# Nanobody mutations against a Clostridiaceae helix-turn-helix domain protein

Target sequence: MAWLLLKAASRKTGHPEHRLRQWCKQKKIRFNMAGNRYIINDEWLDEDLEKMALENIKPQNNKNEYGKLRKINA

Starting nanobody (VHH), 124 residues: QVQLQESGGGLVQPGGSLRLSCAASGRTSGLRAMGWFRQAPGKGREFVASIGALGLLTDYTDSVKGRFTISRDNAKNTMYLQMNNLKPEDTATYYCARGMLLLNRFIEENVEHWGQGTQVTVSS

This is the structural model for those sequences.
């Protein structure tokens, strides 16, 4: 089990640090704080990212959130 | 450390089916994505299918879509590849792989552990 700073989490997952930080703020990724720095558990990170990818596949209102679409098609 | 053990390979006629299994053992520090790569003689290793840590996100190379189904049973730490309607071009050594997704894709560079491979031969 390892707690990752955002830079390390970004290297492992390919997602930019600012994106990971925003997802933590939105409660989409579980995290903790070391002082004022975000830390993410690498055991939970893959799970949380997988859940978010599926949410982007689910049908939504007629409005397409294309400008914020981050989904990767299979 | 983690060890991956493949099983279920063999010889099958075209149109037949096989089910590959990959059991993960050892001390895991959490769930990871898993997948299958294959390598035919004289060719490079290619992606076949992947499944996310929770078993919710799957991906397949185009040539196997509709014929292969990847699944996992996390209580048994085992991943499966059901291969139906097998064709001679599916003949290869199939390798189990475990690692983290990169931008939600399972790529060879992010594989942390590999199995030793199991042979699948489709021949009439």
């Amino acid at each position: 089990m390892a707690w990752l700073l955002l830079k390390a989490a970004s290297r492992k997952t390919g997602h930019p640090e600012h994106r990971l930080r925003q997802w933590c703020k939105q409660k989409k990724i579980r995290f903790n704080m070391a002082g004022n720095r975000y830390i993410i558990n690498d055991e939970w990170l893959d799970e949380d990212l997988e859940k978010m990818a599926l949410e982007n596949i689910k049908p939504q209102n007629n409005k397409n959130e294309y400008g914020k679409l981050r989904k990767i098609n299979a | 450390q983690v060890q991956l053990q493949e099983s279920g390979g063999g010889l099958v006629q075209p149109g037949g089916s096989l089910r590959l299994s990959c059991a993960a053992s050892g001390r895991t520090s959490g769930l990871r994505a898993m997948g299958w790569f294959r390598q035919a003689p004289g060719k490079g290793r290619e992606f076949v299918a992947s499944i996310g840590a929770l078993g919710l996100l799957t991906d397949y190379t185009d040539s196997v879509k509709g014929r292969f189904t990847i699944s996992r049973d996390n209580a048994k730490n085992t991943m499966y590849l059901q291969m139906n309607n097998l064709k001679p071009e599916d003949t290869a050594t199939y390798y189990c792989a475990r690692g983290m997704l990169l931008l939600n894709r399972f790529i060879e560079e992010n594989v942390e552990h590999w199995g030793q491979g199991t042979q699948v031969t489709v021949s009439s």

Residues are numbered sequentially along each chain, without an antibody numbering scheme. All structures and binding effects here are model predictions, and none is an experimental finding.

The site on the helix-turn-helix protein had two main parts. The binder's CDR2 lay against an acidic helix, with several backbone hydrogen bonds converging on target E50. CDR3 covered target K12 and T13, at the end of another helix, and the following loop residues G14 and H15. In CDR1, R32 formed a salt bridge with target D42.

Each variant was made from the running best, initially the starting nanobody, and compared with it. All mutations were in the binder.

## L57P

L57P gave a worse predicted binder. In CDR2, L57 had packed against target E50 and hydrogen-bonded to it through the backbone. The variant could not be placed reliably on the target. Proline lacks a backbone NH, so it probably removed that bond and may have distorted the loop.

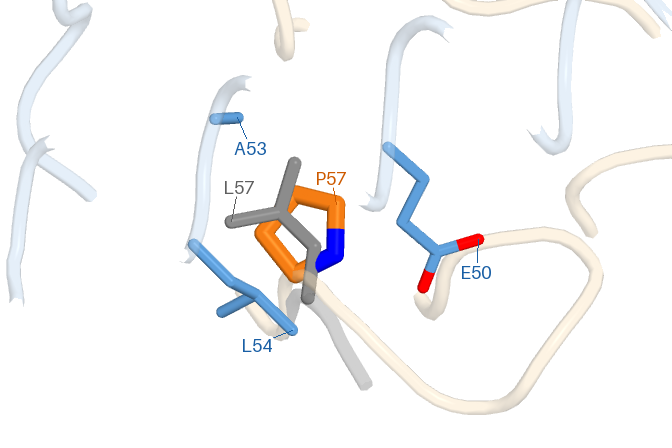
L57P superposed on the earlier pose near target E50, A53 and L54, with the old side chain gray, the new one orange and target residues blue. Throughout, dashed lines are the polar contacts of just the one model drawn; some don't hold up in repeat predictions, and the text doesn't count them.

## G52V + L103E

When G52V + L103E was introduced, the modelled complex was weaker. CDR2's G52 had only grazed target E50, while CDR3's L103 had made a backbone hydrogen bond with target T13 and rested on G14 and H15. No dependable binding geometry emerged. A charge may have suited that packing site poorly, but valine could equally have been responsible.

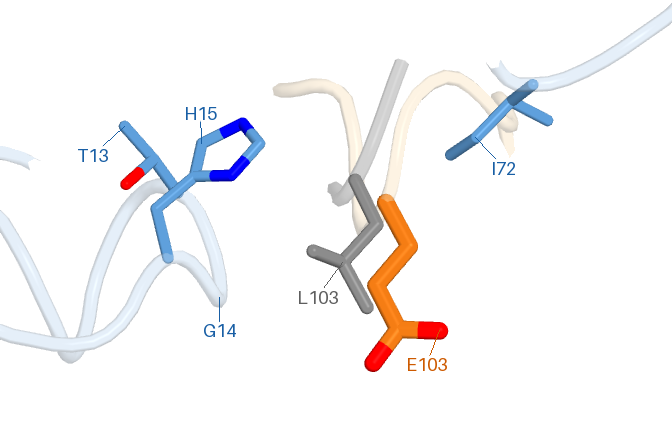
L103E superposed on the earlier pose near target T13, G14 and H15.

## G55L

After G55L, the binder showed a predicted loss in affinity. G55 sat in the CDR2 turn, just touching target E50, and the variant's position on the target was uncertain. Glycine permits backbone angles that leucine disfavors, which this turn may have required.

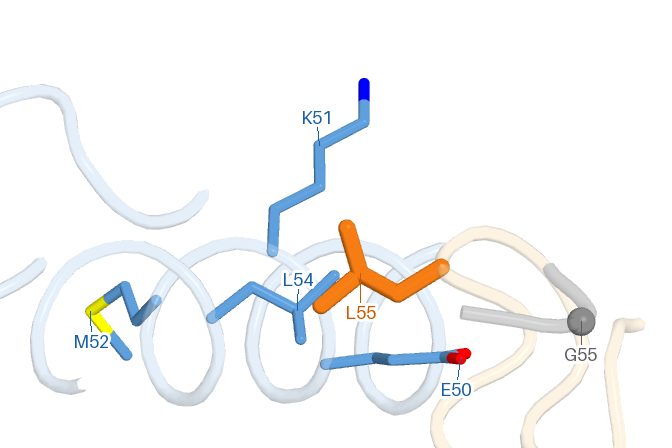
G55L superposed on the earlier pose near target E50, K51 and L54.

## S29T + R32K

The S29T + R32K variant roughly kept its predicted affinity. In CDR1, threonine brushed target E43 much as serine had. K32 preserved the salt bridge to target D42, packed against D42 and E43, and no longer held its charge close to target K12. Either basic residue apparently suited this acidic edge. The starting nanobody remained the running best.

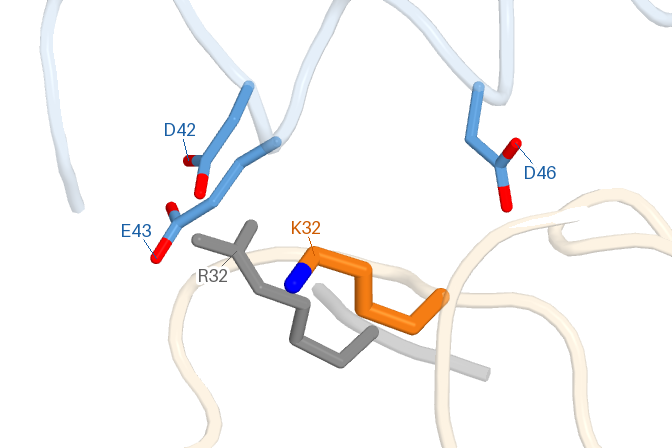
R32K beside target D42, E43 and D46.

## A33V + N104F

A33V + N104F gave a better predicted binder and became the running best. In CDR3, N104 had touched target I72, whereas phenylalanine settled against target H15, L49, A53 and Y66, a largely nonpolar surface suited to an aromatic ring. CDR1's V33 made no persistent contact, though alanine had grazed target D46. Binder R32 gained a salt bridge to target D46, and binder G55 a backbone hydrogen bond to target E50. The ring was the likelier contributor, but neither mutation was tested alone.

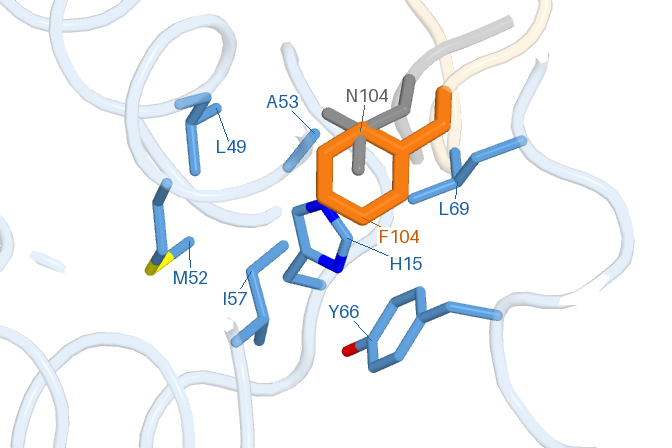
N104F near target H15, L49, A53 and Y66, with the old binder superposed on the new pose.

## G30H + L57M

With G30H + L57M, the modelled complex was weaker. Histidine in CDR1 packed against target E43, which glycine had scarcely reached, and methionine kept leucine's contacts with target E50. However, binder R32 lost its bridge to target D46, and binder F104 lost contact with target A53. These losses may have outweighed the added packing.

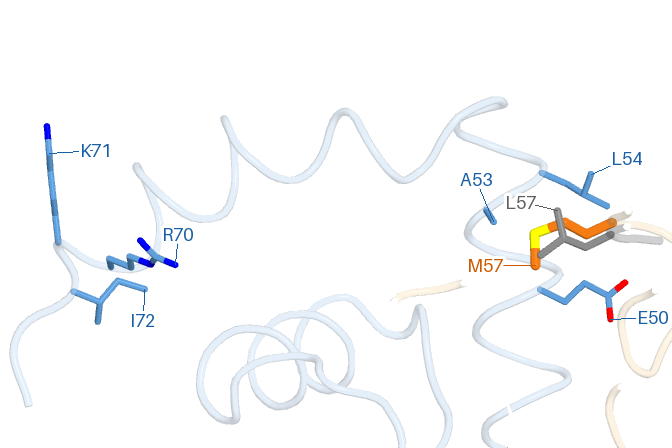
L57M beside target E50, A53 and L54.

## L54Q + T58S

After L54Q + T58S, predicted affinity fell below the running best. Binder L54 had lain across target E47, E50 and K51. Glutamine added a hydrogen bond to the E47 backbone but gave up packing on E50 and K51.

Further along CDR2, T58 had made no lasting contact, while serine formed a backbone hydrogen bond with target R70 and touched I72. Neighboring binder residues also met the target's tail, but the bonds from binder R32 to target D46 and binder G55 to target E50 disappeared. The tail contacts apparently did not compensate for a poorer fit on the helix.

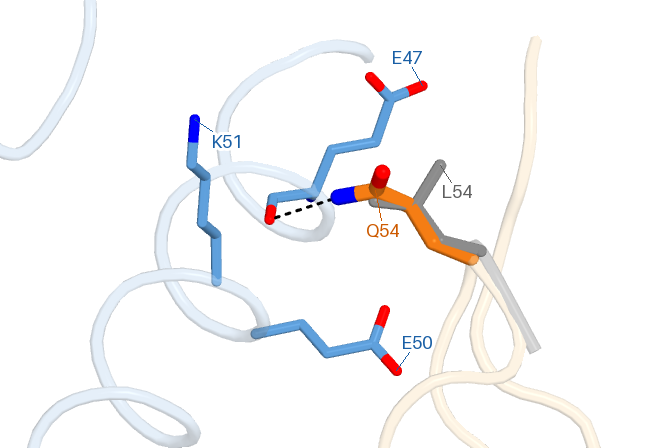
L54Q beside target E47, E50 and K51.

## G30P

The G30P variant lost predicted affinity. Proline packed against target E43, where glycine had made only a glancing contact, so the contacts did not explain the loss. Since the histidine variant had also fared worse, CDR1 may have needed glycine's flexibility.

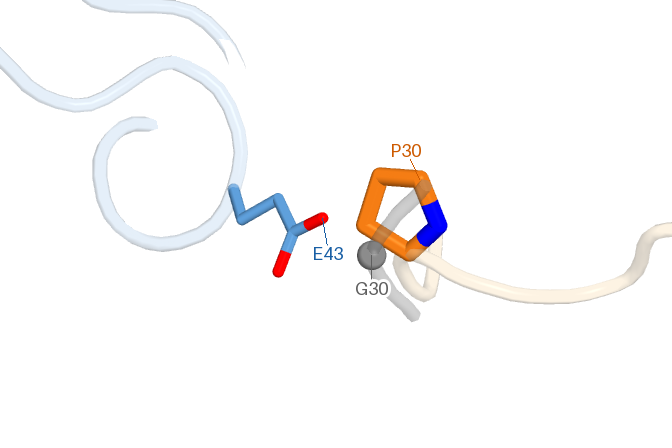
G30P beside target E43.

## S29G + L31V

S29G + L31V gave a worse predicted binder. Both CDR1 positions stayed peripheral: residue 29 still skimmed target E43, and residue 31 traded a faint contact with target E47 for one with D46. Binder L56 stopped packing against target E50, hinting at an indirect effect on CDR2.

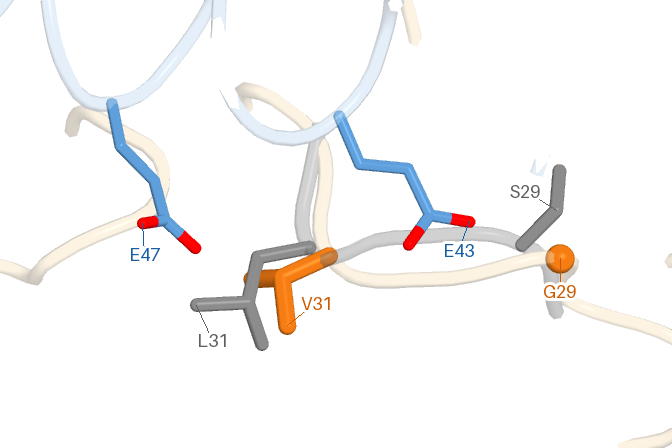
S29G + L31V beside target E43 and E47.

## L102F

When L102F was introduced, the modelled complex was much tighter, and this variant became the running best. Phenylalanine in CDR3 covered the same target residues as leucine, T13 and G14. Glycine leaves the backbone exposed, and a flat ring probably fitted over it more closely. Binder V33 also gained a backbone hydrogen bond to target D46, while binder R32 lost its bridge to that residue, suggesting the bridge was dispensable.

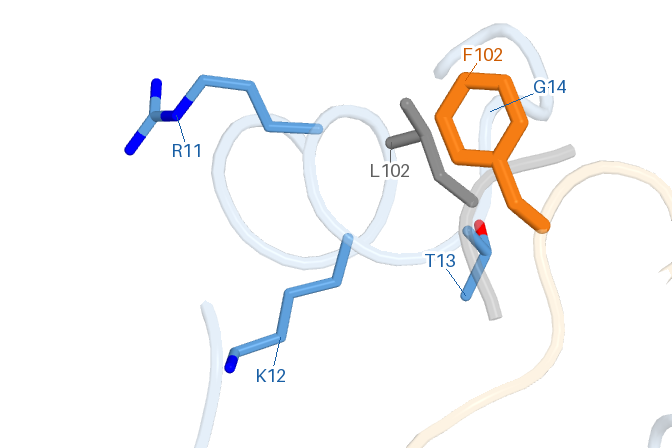
L102F beside target K12, T13 and G14.

## F102T + F104V

After F102T + F104V, the binder showed a large predicted loss in affinity. F102 had covered target T13 and G14, and F104 had nestled among target H15, W23, L49 and A53. With both rings gone, no credible complex was obtained. Short, branched side chains probably could not cover the same surface.

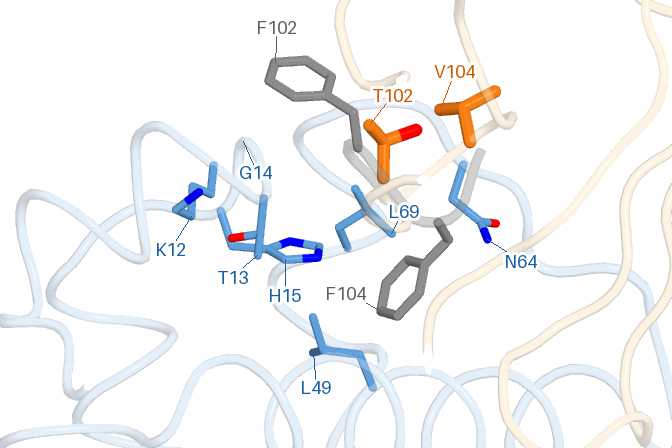
F102T + F104V superposed on the earlier pose near target T13, G14, H15 and L49.

## A53S + N110R

The A53S + N110R variant lost predicted affinity. Serine in CDR2 kept alanine's backbone hydrogen bond to target E50 and added one through its side chain. In CDR3, N110 had hydrogen-bonded to the backbone of target K12, but arginine only skirted R11 and K12, possibly repelled by their positive charges. Hydrogen bonds from binder S29 to target E43 and binder V33 to target D46 were also lost.

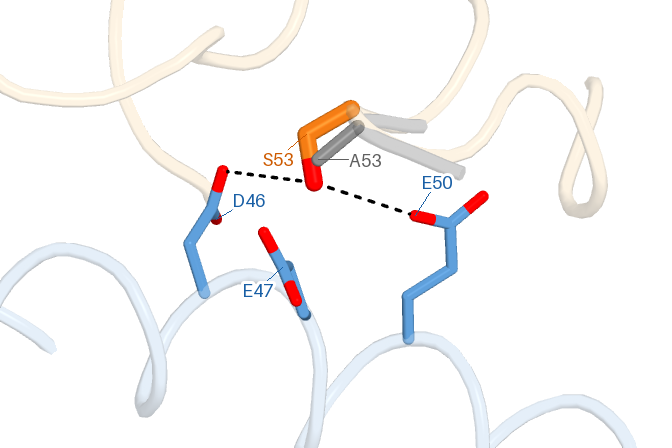
A53S beside target D46, E47 and E50.

## L54D

L54D gave a far worse predicted binder, with no reliable placement on the target. Leucine had packed along the side chains of target E47, E50 and K51. Aspartate offered little nonpolar surface and would have put a negative charge beside two glutamates, which probably explained the loss.

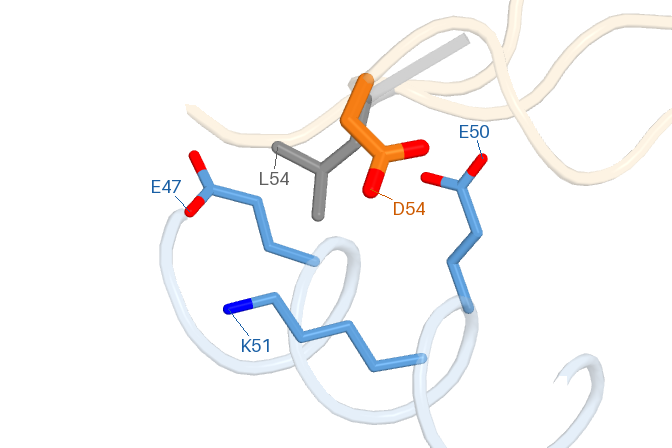
L54D superposed on the earlier pose near target E47, E50 and K51.

## G52N + L54I

With G52N + L54I, the modelled complex was much weaker. The light touch of binder G52 on target E50 and the packing of binder L54 gave way to an unresolved interface. Isoleucine is nonpolar but branches closer to the backbone than leucine, so shape may have mattered, although asparagine could also have been the cause.

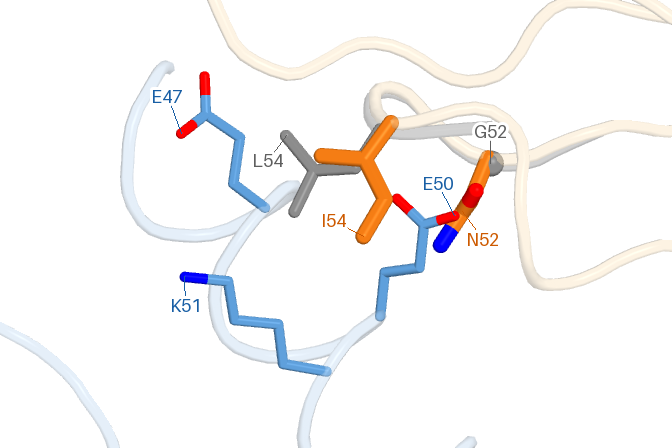
G52N + L54I superposed on the earlier pose near target E47, E50 and K51.

## F102I + F104H

After F102I + F104H, predicted affinity dropped far below the running best, and the binding mode was uncertain. Isoleucine offered no flat face for target T13 and G14, and histidine was smaller and more polar than the ring that had met target W23 and L49. Either difference could have been costly.

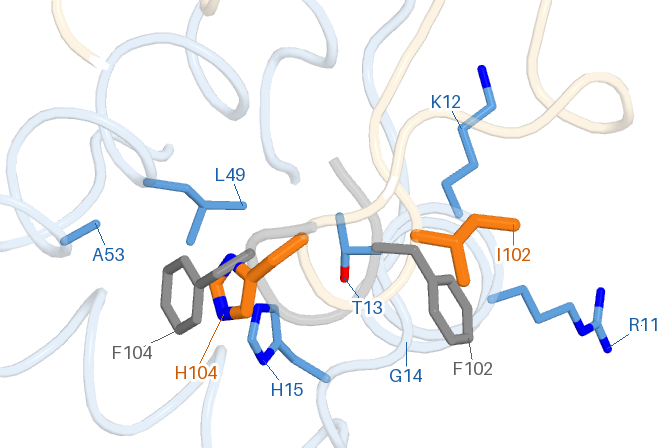
F102I + F104H near target T13, G14, H15 and L49.

## G52Y + L103Y

The G52Y + L103Y variant gained predicted affinity and became the running best. Where glycine had hardly reached target E50, Y52 packed against both E50 and L69, so bulk alone was unlikely to explain the earlier losses involving this position. Y103 kept leucine's backbone hydrogen bond to target T13 and its packing on G14 and H15.

Binder L31, R32 and A53 gained contacts with target E47, D42 and D46, respectively, while binder G30 lost a hydrogen bond to target E43. Bridging the target's helix and tail may have helped, but the two tyrosines were not tested separately.

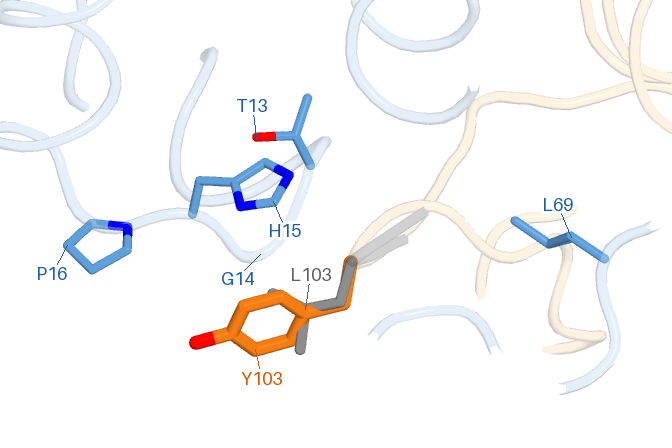
L103Y beside target T13, G14 and H15.

## Overall best design

The best design carried A33V + G52Y + L102F + L103Y + N104F. It was predicted to bind far better than the starting nanobody, with a confidently modelled interface.

Final sequence: QVQLQESGGGLVQPGGSLRLSCAASGRTSGLRVMGWFRQAPGKGREFVASIYALGLLTDYTDSVKGRFTISRDNAKNTMYLQMNNLKPEDTATYYCARGMLFYFRFIEENVEHWGQGTQVTVSS

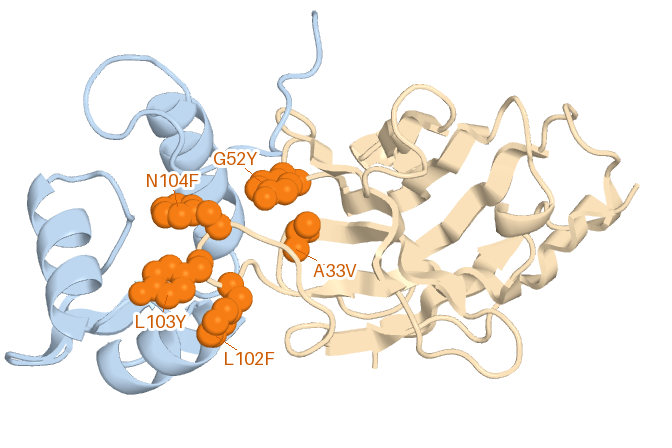
The final complex, with the target pale blue, the binder pale orange and side chains that differ from the start as orange spheres.

## What the target wants from a binder

The predictions favored aromatic side chains in CDR3. The clearest evidence was for F102 over target T13 and G14. Binder F104 against the nonpolar patch around target W23 and L49, and the tyrosines at binder positions 52 and 103, were favored as parts of pairs.

They also favored an intact CDR2 turn, with the backbone of binder residues 53–57 hydrogen-bonding to target E50, leucine at 54 and glycine at 55. At the edges, binder position 32 accepted arginine or lysine opposite target D42, while G30 and N110 appeared worth keeping.

The changes to avoid, on these predictions, were a negative charge at binder position 54, proline at 30 or 57, leucine at 55, and replacing both phenylalanines at 102 and 104 with smaller residues. Added hydrogen bonds did not ensure better predicted binding when other contacts were lost.